The target was a MarR family EPS-associated transcriptional regulator from Fibrobacterota, possibly a single domain of it.

Target sequence: MFEYKLIKEIERNPSHTQRSLARKLDVSLGKVNYMLAGLVEKGLIRARKLKNQPGNVRWQYILTPEGMHEKVRITRRYLRQRIVEFNALQREIESLEREIMQQKQHDDGKS

Starting binder sequence: MSRRERRRRRRIIRRRVRRAMRRMRRRTGKSHLDDDEVFLVFNEIVNDLSEEEEDLLHEVLDEVVEEEEE

The predicted pose of the binder on its target:
């Protein structure tokens, strides 16, 4: 989920350029811009202007208390999604195991 | 980019910044924008810019913000 990945990258490196965020997350610059603006407008992050920084880093992103609470919800949602994906994979593995066992029973009974 | 072209693009960007800041002040009712509001102005403009123009935008934005605080 893009929202989770964006928040985690901001926490890891709060001084990303928007272009470096787009590259890291493999999304368009426009999507990064849209998401960051939304987070600022909702009061979930603050953007602080930086001066005299090396490179093109001009903004620092900081989670607000409201942003921290929303992060918990986003993380829980992401975890549930991953659990669903894990269970689906587990069911696929079990199905393949049954298929192999049926082939083994067939071969034993026939030969 | 040529020196003349850089000056031309800088003037265009400055006009856009001033226009966007006026809109933001009207929207928020504030005479002085905080960093979040300045970020939103930056973000509105940067979407159409190249990396070279983005550097100009940072410079111009700093200048315009400084002028209006004085």
């Amino acid at each position: 989920m893009f929202e989770y990945k964006l928040i985690k990258e901001i926490e890891r490196n709060p001084s990303h350029t928007q272009r470096s965020l787009a590259r890291k997350l493999d999304v368009s610059l426009g999507k990064v811009n849209y998401m960051l603006a939304g987070l600022v407008e909702k009061g979930l992050i603050r953007a602080r202007k930086l001066k005299n920084q090396p490179g093109n880093v001009r903004w620092q992103y900081i989670l607000t208390p409201e942003g921290m609470h929303e992060k918990v919800r986003i993380t829980r949602r992401y975890l549930r999604q991953r659990i669903v994906e894990f269970n689906a994979l587990q069911r696929e593995i079990e199905s393949l195991e049954r298929e192999i066992m049926q082939q083994k029973q067939h071969d034993d009974g026939k030969s | 980019m040529s020196r003349r072209e850089r000056r031309r693009r800088r003037r265009i960007i400055r006009r856009r910044v001033r226009r966007a800041m006026r809109r933001m002040r009207r929207r928020t009712g504030k005479s002085h924008l905080d960093d979040d509001e300045v970020f939103l102005v930056f973000n509105e403009i940067v979407n159409d810019l190249s990396e070279e123009e983005e550097d100009l935008l940072h410079e111009v934005l700093d200048e315009v913000v400084e002028e209006e605080e004085e």

All structures and effects on binding described here came from computation rather than experiment.

## Step 1: Asp36Glu + Glu54Lys

With Asp36Glu + Glu54Lys, the binder was predicted to bind far more weakly than the starting design. Asp36, in the binder's second helix, had lain against target Val40, formed a salt bridge with Arg46 and hydrogen-bonded to the backbone of Ala47. Glu54, in the third helix, had paired with target Arg19.

The variant could not be placed reliably on the target, so its contacts were unknown. Glutamate keeps aspartate's charge but reaches farther, while lysine would bring a positive charge toward an arginine. Either swap could have done the damage, and the starting design remained the current lead.

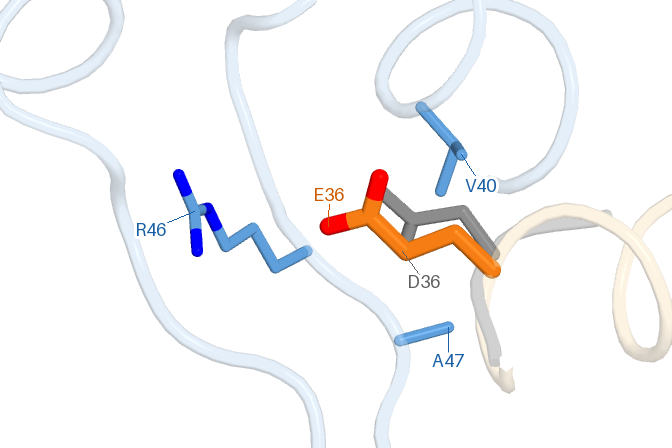
Asp36Glu beside target Val40, Arg46 and Ala47, with the old side chain in gray, the new one in orange and the target's residues in blue. Only one of the repeated predictions is pictured each time, with dashes for its possible hydrogen bonds; some don't hold up in repeat predictions, and the text doesn't count them.

## Step 2: Asp55Met

Asp55Met left predicted binding essentially unchanged. Asp55, in the binder's third helix, had only grazed target Asn56, and the longer methionine settled against that residue. An added contact need not be a useful one: leaning on a polar side chain probably offered little hydrophobic burial. The swap was not kept.

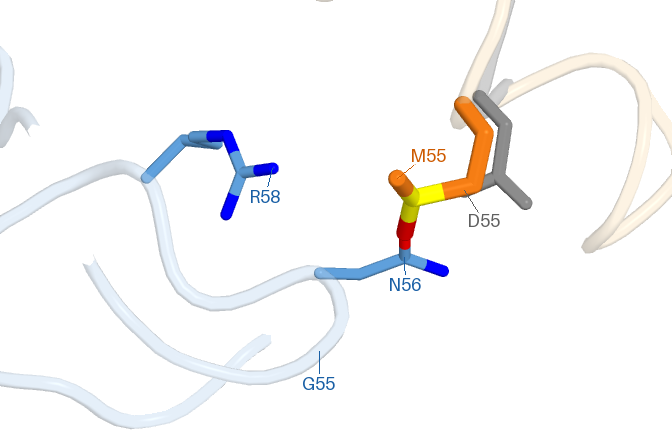
Asp55Met near target Gly55, Asn56 and Arg58.

## Step 3: Phe39Gly

Phe39Gly produced a large predicted loss. From the binder's second helix, the Phe39 ring had nestled among target Leu36, Val40, Ala47, Trp59 and Tyr61, a patch of aliphatic and aromatic side chains. With glycine, no trustworthy arrangement of the complex emerged. Removing the ring presumably left this patch unfilled, and glycine also tends to destabilize helices. The current lead kept its phenylalanine.

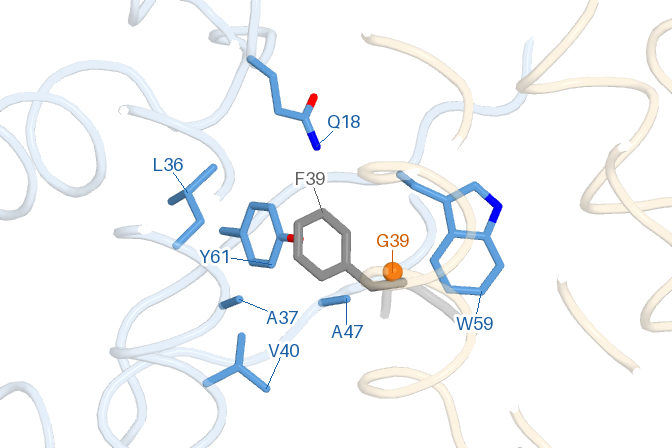
Phe39Gly among target Leu36, Val40, Ala47, Trp59 and Tyr61.

## Step 4: Asp35Glu + Val46Leu

The pair Asp35Glu + Val46Leu was superior by the score. Both positions lay in the binder's second helix. Asp35 had rested against target Arg48 and Lys49 and hydrogen-bonded to the Lys49 backbone. Glutamate kept that bond and the contact with Arg48, gave up the packing against Lys49, and added a salt bridge to Arg48. Val46 had scarcely reached target Gln18 and Asn33, whereas leucine sat against Gln18.

Elsewhere, the backbone of binder Ser50 gained a hydrogen bond to target Arg19, and binder Asn43 lost its packing against target Asn33 while still hydrogen-bonding to it. Each swap lengthened a side chain by one carbon and plausibly closed a gap, though their contributions could not be separated. This design became the current lead.

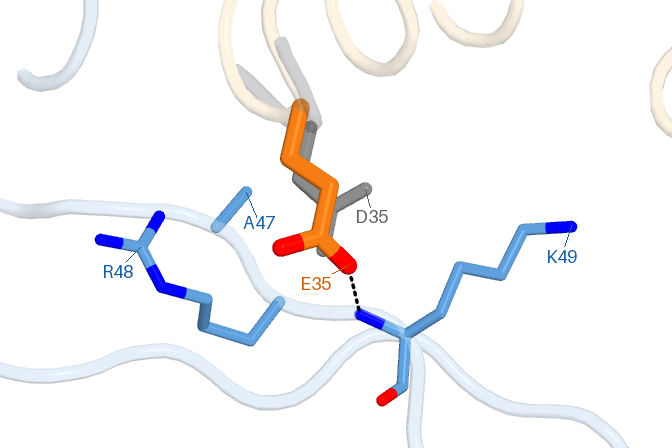
Asp35Glu alongside target Ala47, Arg48 and Lys49.

## Step 5: Phe39Met + Asn43Tyr

Phe39Met + Asn43Tyr was far inferior to the current lead by the score. Binder Phe39 had filled the hydrophobic patch, and Asn43, one helical turn along, had hydrogen-bonded to target Gln18 and Asn33. The modelled complex was too uncertain to show what replaced these contacts. Methionine lacks a flat ring, and tyrosine may have been too bulky for the polar site, but the blame could not be divided. Both swaps were dropped.

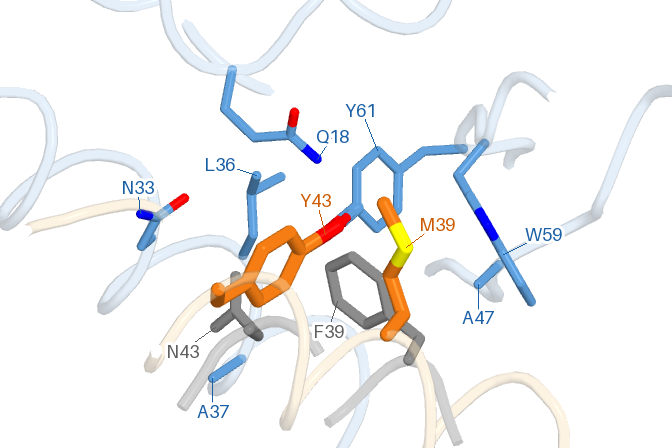
Phe39Met and Asn43Tyr with target Gln18, Asn33, Leu36, Trp59 and Tyr61.

## Step 6: Phe39Trp + Leu49Gln

After Phe39Trp + Leu49Gln, the design was about level with the current lead by the score. Tryptophan retained all of the phenylalanine's partners, reached target Ala37 as well, and hydrogen-bonded to target Tyr61. Binder position 49, in the loop between the second and third helices, bonded to target Arg19 through its backbone, and glutamine did this just as leucine had.

The patch apparently had room for a larger aromatic ring, although the extra contacts brought the pair no net benefit. Neither swap was carried forward.

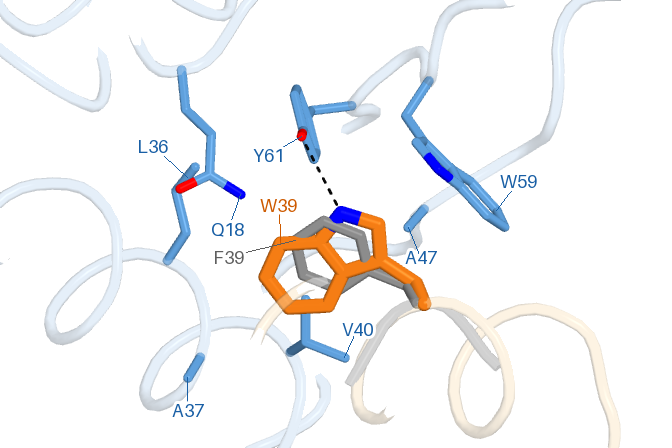
Phe39Trp among target Leu36, Ala37, Val40, Ala47, Trp59 and Tyr61.

## Step 7: Phe42Tyr + Asn43Ser

The design carrying Phe42Tyr + Asn43Ser was predicted to bind more weakly. In the binder's second helix, tyrosine lay against target Trp59 just as Phe42 had. Serine at 43 kept a hydrogen bond to target Gln18, and its backbone still bonded to Asn33, but the asparagine side chain's bonds to Asn33 disappeared.

The short hydroxyl probably could not span what the amide had, though a cost from tyrosine was not excluded. The current lead stood.

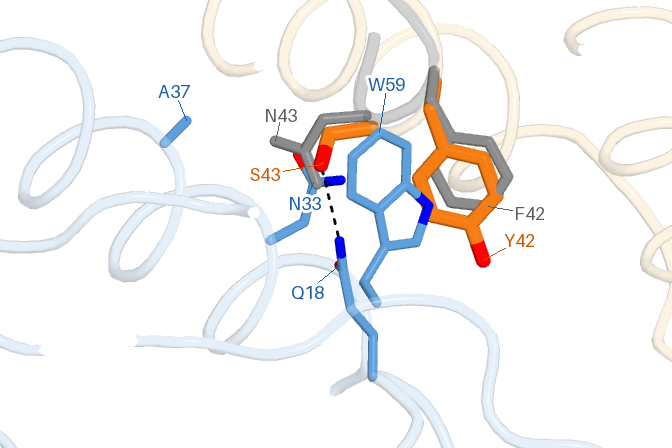
Asn43Ser and Phe42Tyr near target Gln18, Asn33 and Trp59.

## Step 8: Asp36Phe

A large predicted loss followed Asp36Phe. In the current lead, binder Asp36 formed salt bridges with target Arg46 and Arg48 and hydrogen-bonded to the Ala47 backbone. Phenylalanine could do neither, and simply lay against target Val40 and Glu41.

The effects spread: binder Phe39 lost touch with target Leu36, and binder Leu40 with target Ala37 and Val40. New contacts from binder Asn47 to target Asn33 and from binder Asp62 to target Val57 did not compensate. The ring seemed both to remove a polar anchor and to unseat its hydrophobic neighbors, and the swap was discarded.

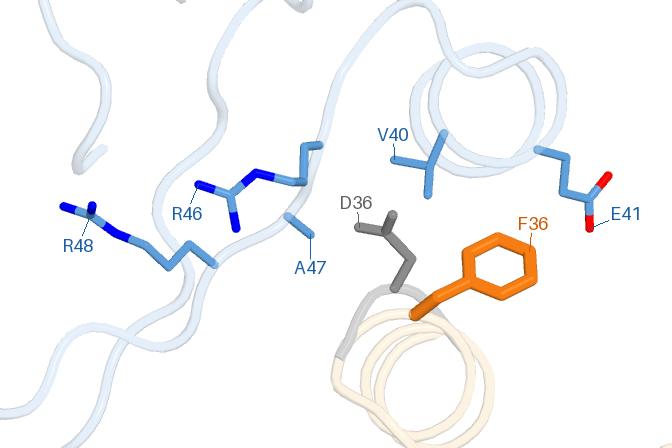
Asp36Phe beside target Val40, Glu41, Arg46, Ala47 and Arg48.

## Step 9: Asp36Tyr

Asp36Tyr was inferior to the current lead by the score. Tyrosine touched only target Val40, giving up the aspartate's salt bridges and hydrogen bond, and binder Phe39 and Leu40 lost the same contacts as in the previous step.

This time, binder Glu35 picked up a salt bridge with target Arg46, and binder Glu51 one with target Arg23. These may explain why the predicted loss was smaller than with phenylalanine. Aspartate stayed in place.

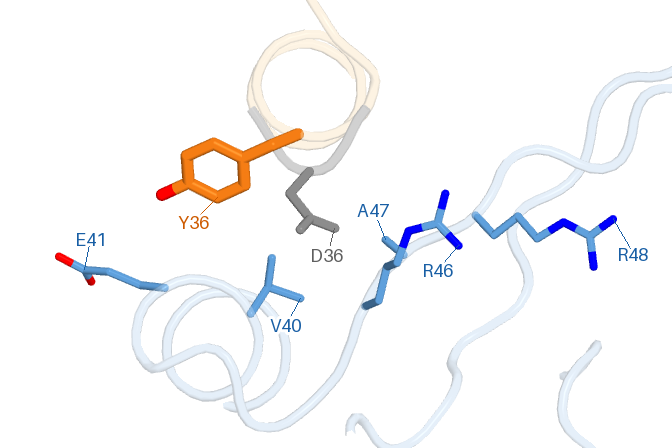
Asp36Tyr beside target Val40, Glu41, Arg46, Ala47 and Arg48.

## Step 10: Val38Thr

Val38Thr made no appreciable difference to predicted binding. Valine and threonine, at this position in the binder's second helix, both rested on target Trp59. They are nearly the same shape, with a hydroxyl replacing a methyl, so this contact seemed to tolerate some polarity. The current lead retained valine.

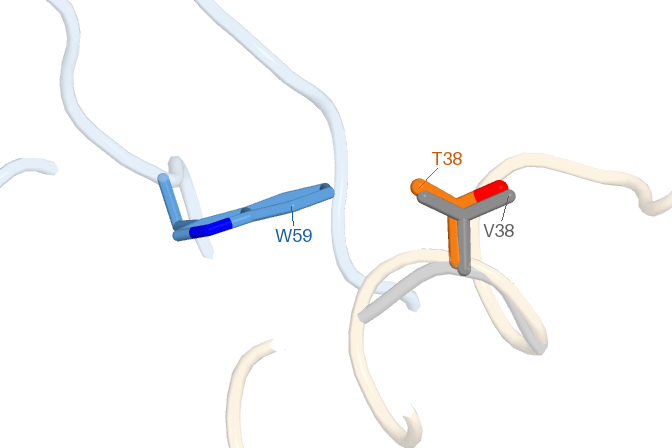
Val38Thr next to target Trp59.

## Step 11: Glu35Phe

With Glu35Phe, the binder was predicted to bind much more weakly. Binder Glu35 had paired with target Arg48 and hydrogen-bonded to the Lys49 backbone. Phenylalanine lost both interactions and only brushed target Ala47 and Trp59. Binder Asn43 regained its packing against target Asn33, which did not offset the loss.

As at position 36, a ring appeared to be a poor substitute for a carboxylate facing this positively charged strand. The swap was set aside.

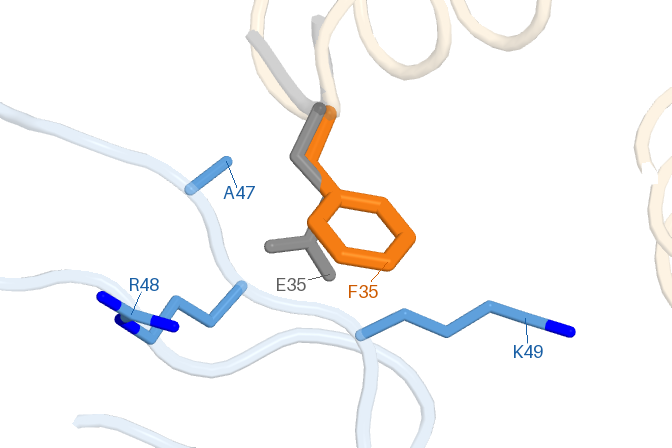
Glu35Phe alongside target Ala47, Arg48 and Lys49.

## Step 12: Phe39Ile + Leu49Tyr

Phe39Ile + Leu49Tyr gave a large predicted loss. Binder Phe39 had occupied the hydrophobic patch and the Leu49 backbone had bonded to target Arg19, but the variant had no dependable docking position to compare with these.

Isoleucine is hydrophobic, yet shorter than phenylalanine and branched near the backbone, so it may have filled the patch poorly. Tyrosine at 49 was not tested alone and could also have contributed. Neither was adopted.

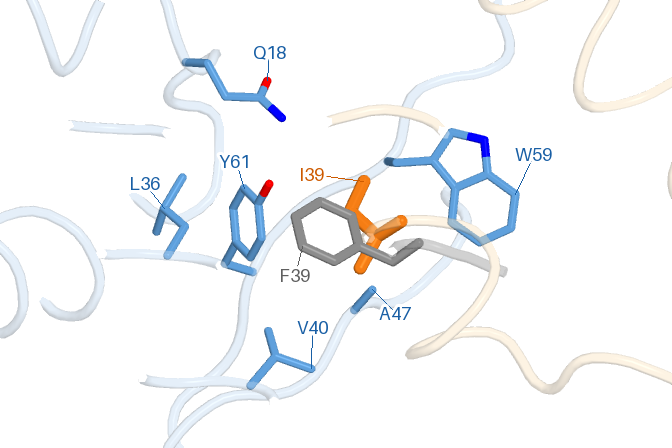
Phe39Ile among target Leu36, Val40, Ala47, Trp59 and Tyr61.

## Step 13: Asn43Gly

Asn43Gly was predicted to bind more weakly than the current lead. The binder's backbone still hydrogen-bonded to target Asn33, but the side-chain bonds to target Gln18 and Asn33 were gone. Binder Leu46 made a new contact with target Leu29 without making up the difference.

This single swap supported what the serine variant had suggested, that the amide's hydrogen bonds mattered, although glycine may also have loosened the helix. Asparagine was retained.

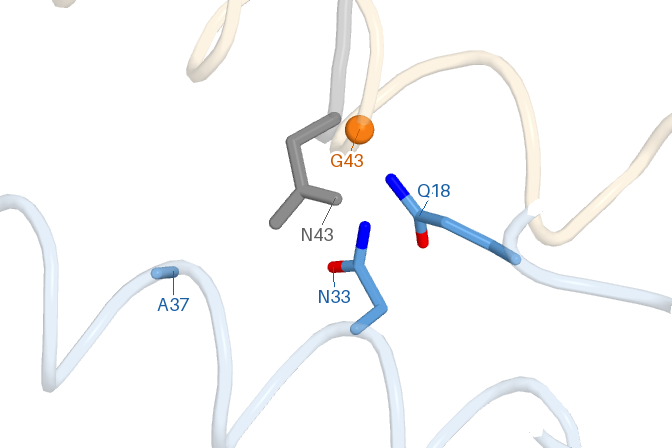
Asn43Gly near target Gln18, Asn33 and Ala37.

## Step 14: Glu35Tyr + Phe39Val

By the score, Glu35Tyr + Phe39Val was greatly inferior. The swaps removed both the binder carboxylate that had paired with target Arg48 and the ring that had filled the hydrophobic patch, and no credible bound structure was obtained.

An aromatic residue at 35 and non-aromatic residues at 39 had each appeared in earlier predicted losses, so both swaps were plausible causes. The current lead was unchanged.

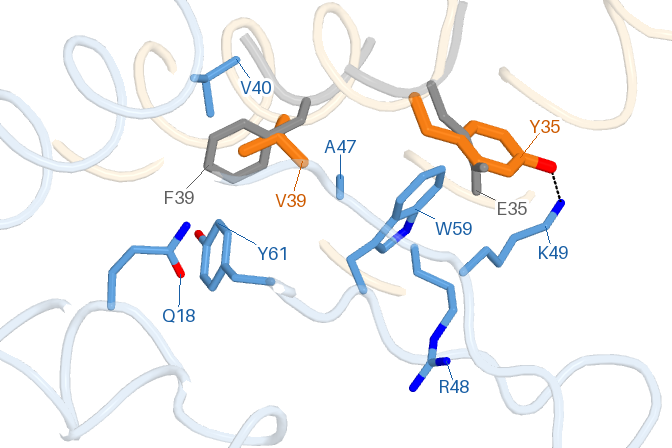
Phe39Val and Glu35Tyr with target Val40, Arg48, Lys49, Trp59 and Tyr61.

## Step 15: Leu61Met

Leu61Met brought neither a predicted gain nor a predicted loss. Leu61, in the binder's third helix, had made only glancing contact with target Trp59, and methionine made no lasting contact at all. Elsewhere, binder Asn47 moved against target Asn33. Position 61 seemed too peripheral for such a conservative swap to matter, and leucine stayed.

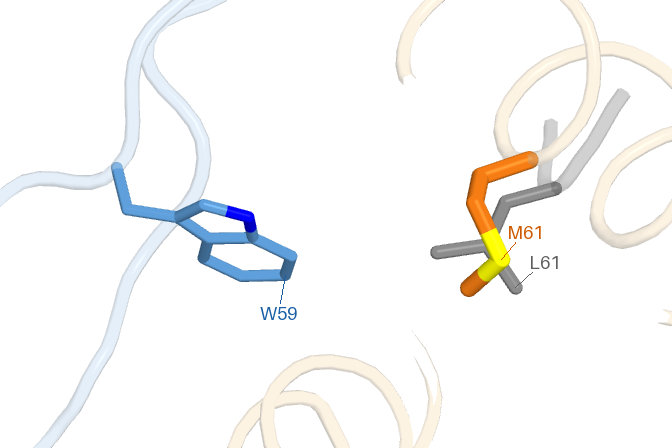
Leu61Met near target Trp59.

## Step 16: Asn47Leu

With Asn47Leu, the binder was predicted to bind more tightly. Asn47, late in the binder's second helix, had hydrogen-bonded to target Asn33 in the starting design, but in the current lead it only skimmed Gly30 and Asn33. Leucine fitted against target Leu29, Gly30 and Asn33. Binder His58 also gained contact with target Trp59, while the bond from binder Ser50 to target Arg19 was lost.

The swap probably traded an underused polar group for hydrophobic burial, with the target's glycine leaving room for a close approach. This design became the current lead.

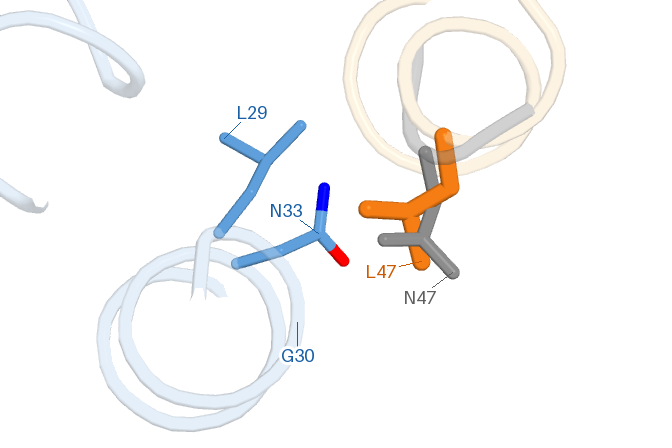
Asn47Leu against target Leu29, Gly30 and Asn33.

## The final design and what the predictions favored

The best design overall carried Asp35Glu + Val46Leu + Asn47Leu. It was far superior to the starting design by the score, and its interface was modelled with confidence.

Final binder sequence: MSRRERRRRRRIIRRRVRRAMRRMRRRTGKSHLDEDEVFLVFNEILLDLSEEEEDLLHEVLDEVVEEEEE

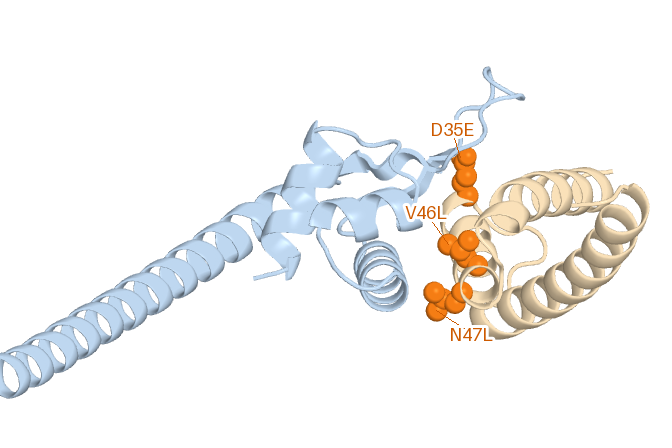
The whole final complex, with the target in pale blue, the binder in pale orange and the side chains that differ from the start as orange spheres.

The predictions favored an interface carried by the binder's second helix, with an aromatic ring at 39 in the target patch of Leu36, Val40, Ala47, Trp59 and Tyr61. Phenylalanine served and tryptophan was tolerated. Every design with a non-aromatic residue there showed a large predicted loss, although only glycine was tested alone.

Facing the target's Arg46 to Lys49 strand, the predictions favored glutamate at binder position 35 and aspartate at 36, and disfavored aromatic rings at either. In the final model these acids kept their hydrogen bonds to the target backbone but not their salt bridges, so fit may have mattered as well as charge. Binder position 43 did best with asparagine bridging target Gln18 and Asn33, and designs that shortened it fared worse. Leucine was favored at 47, against target Leu29 and Gly30, and at 46 in combination with Glu35.

Binder Glu51, Glu54 and Asp62 paired with target Arg23, Arg19 and Lys49, respectively, though none was tested alone. The swaps at 38, 55 and 61 changed little. Overall, the predictions favored preserving the aromatic anchor and its polar neighbors while extending side chains that fell just short of the target's helices.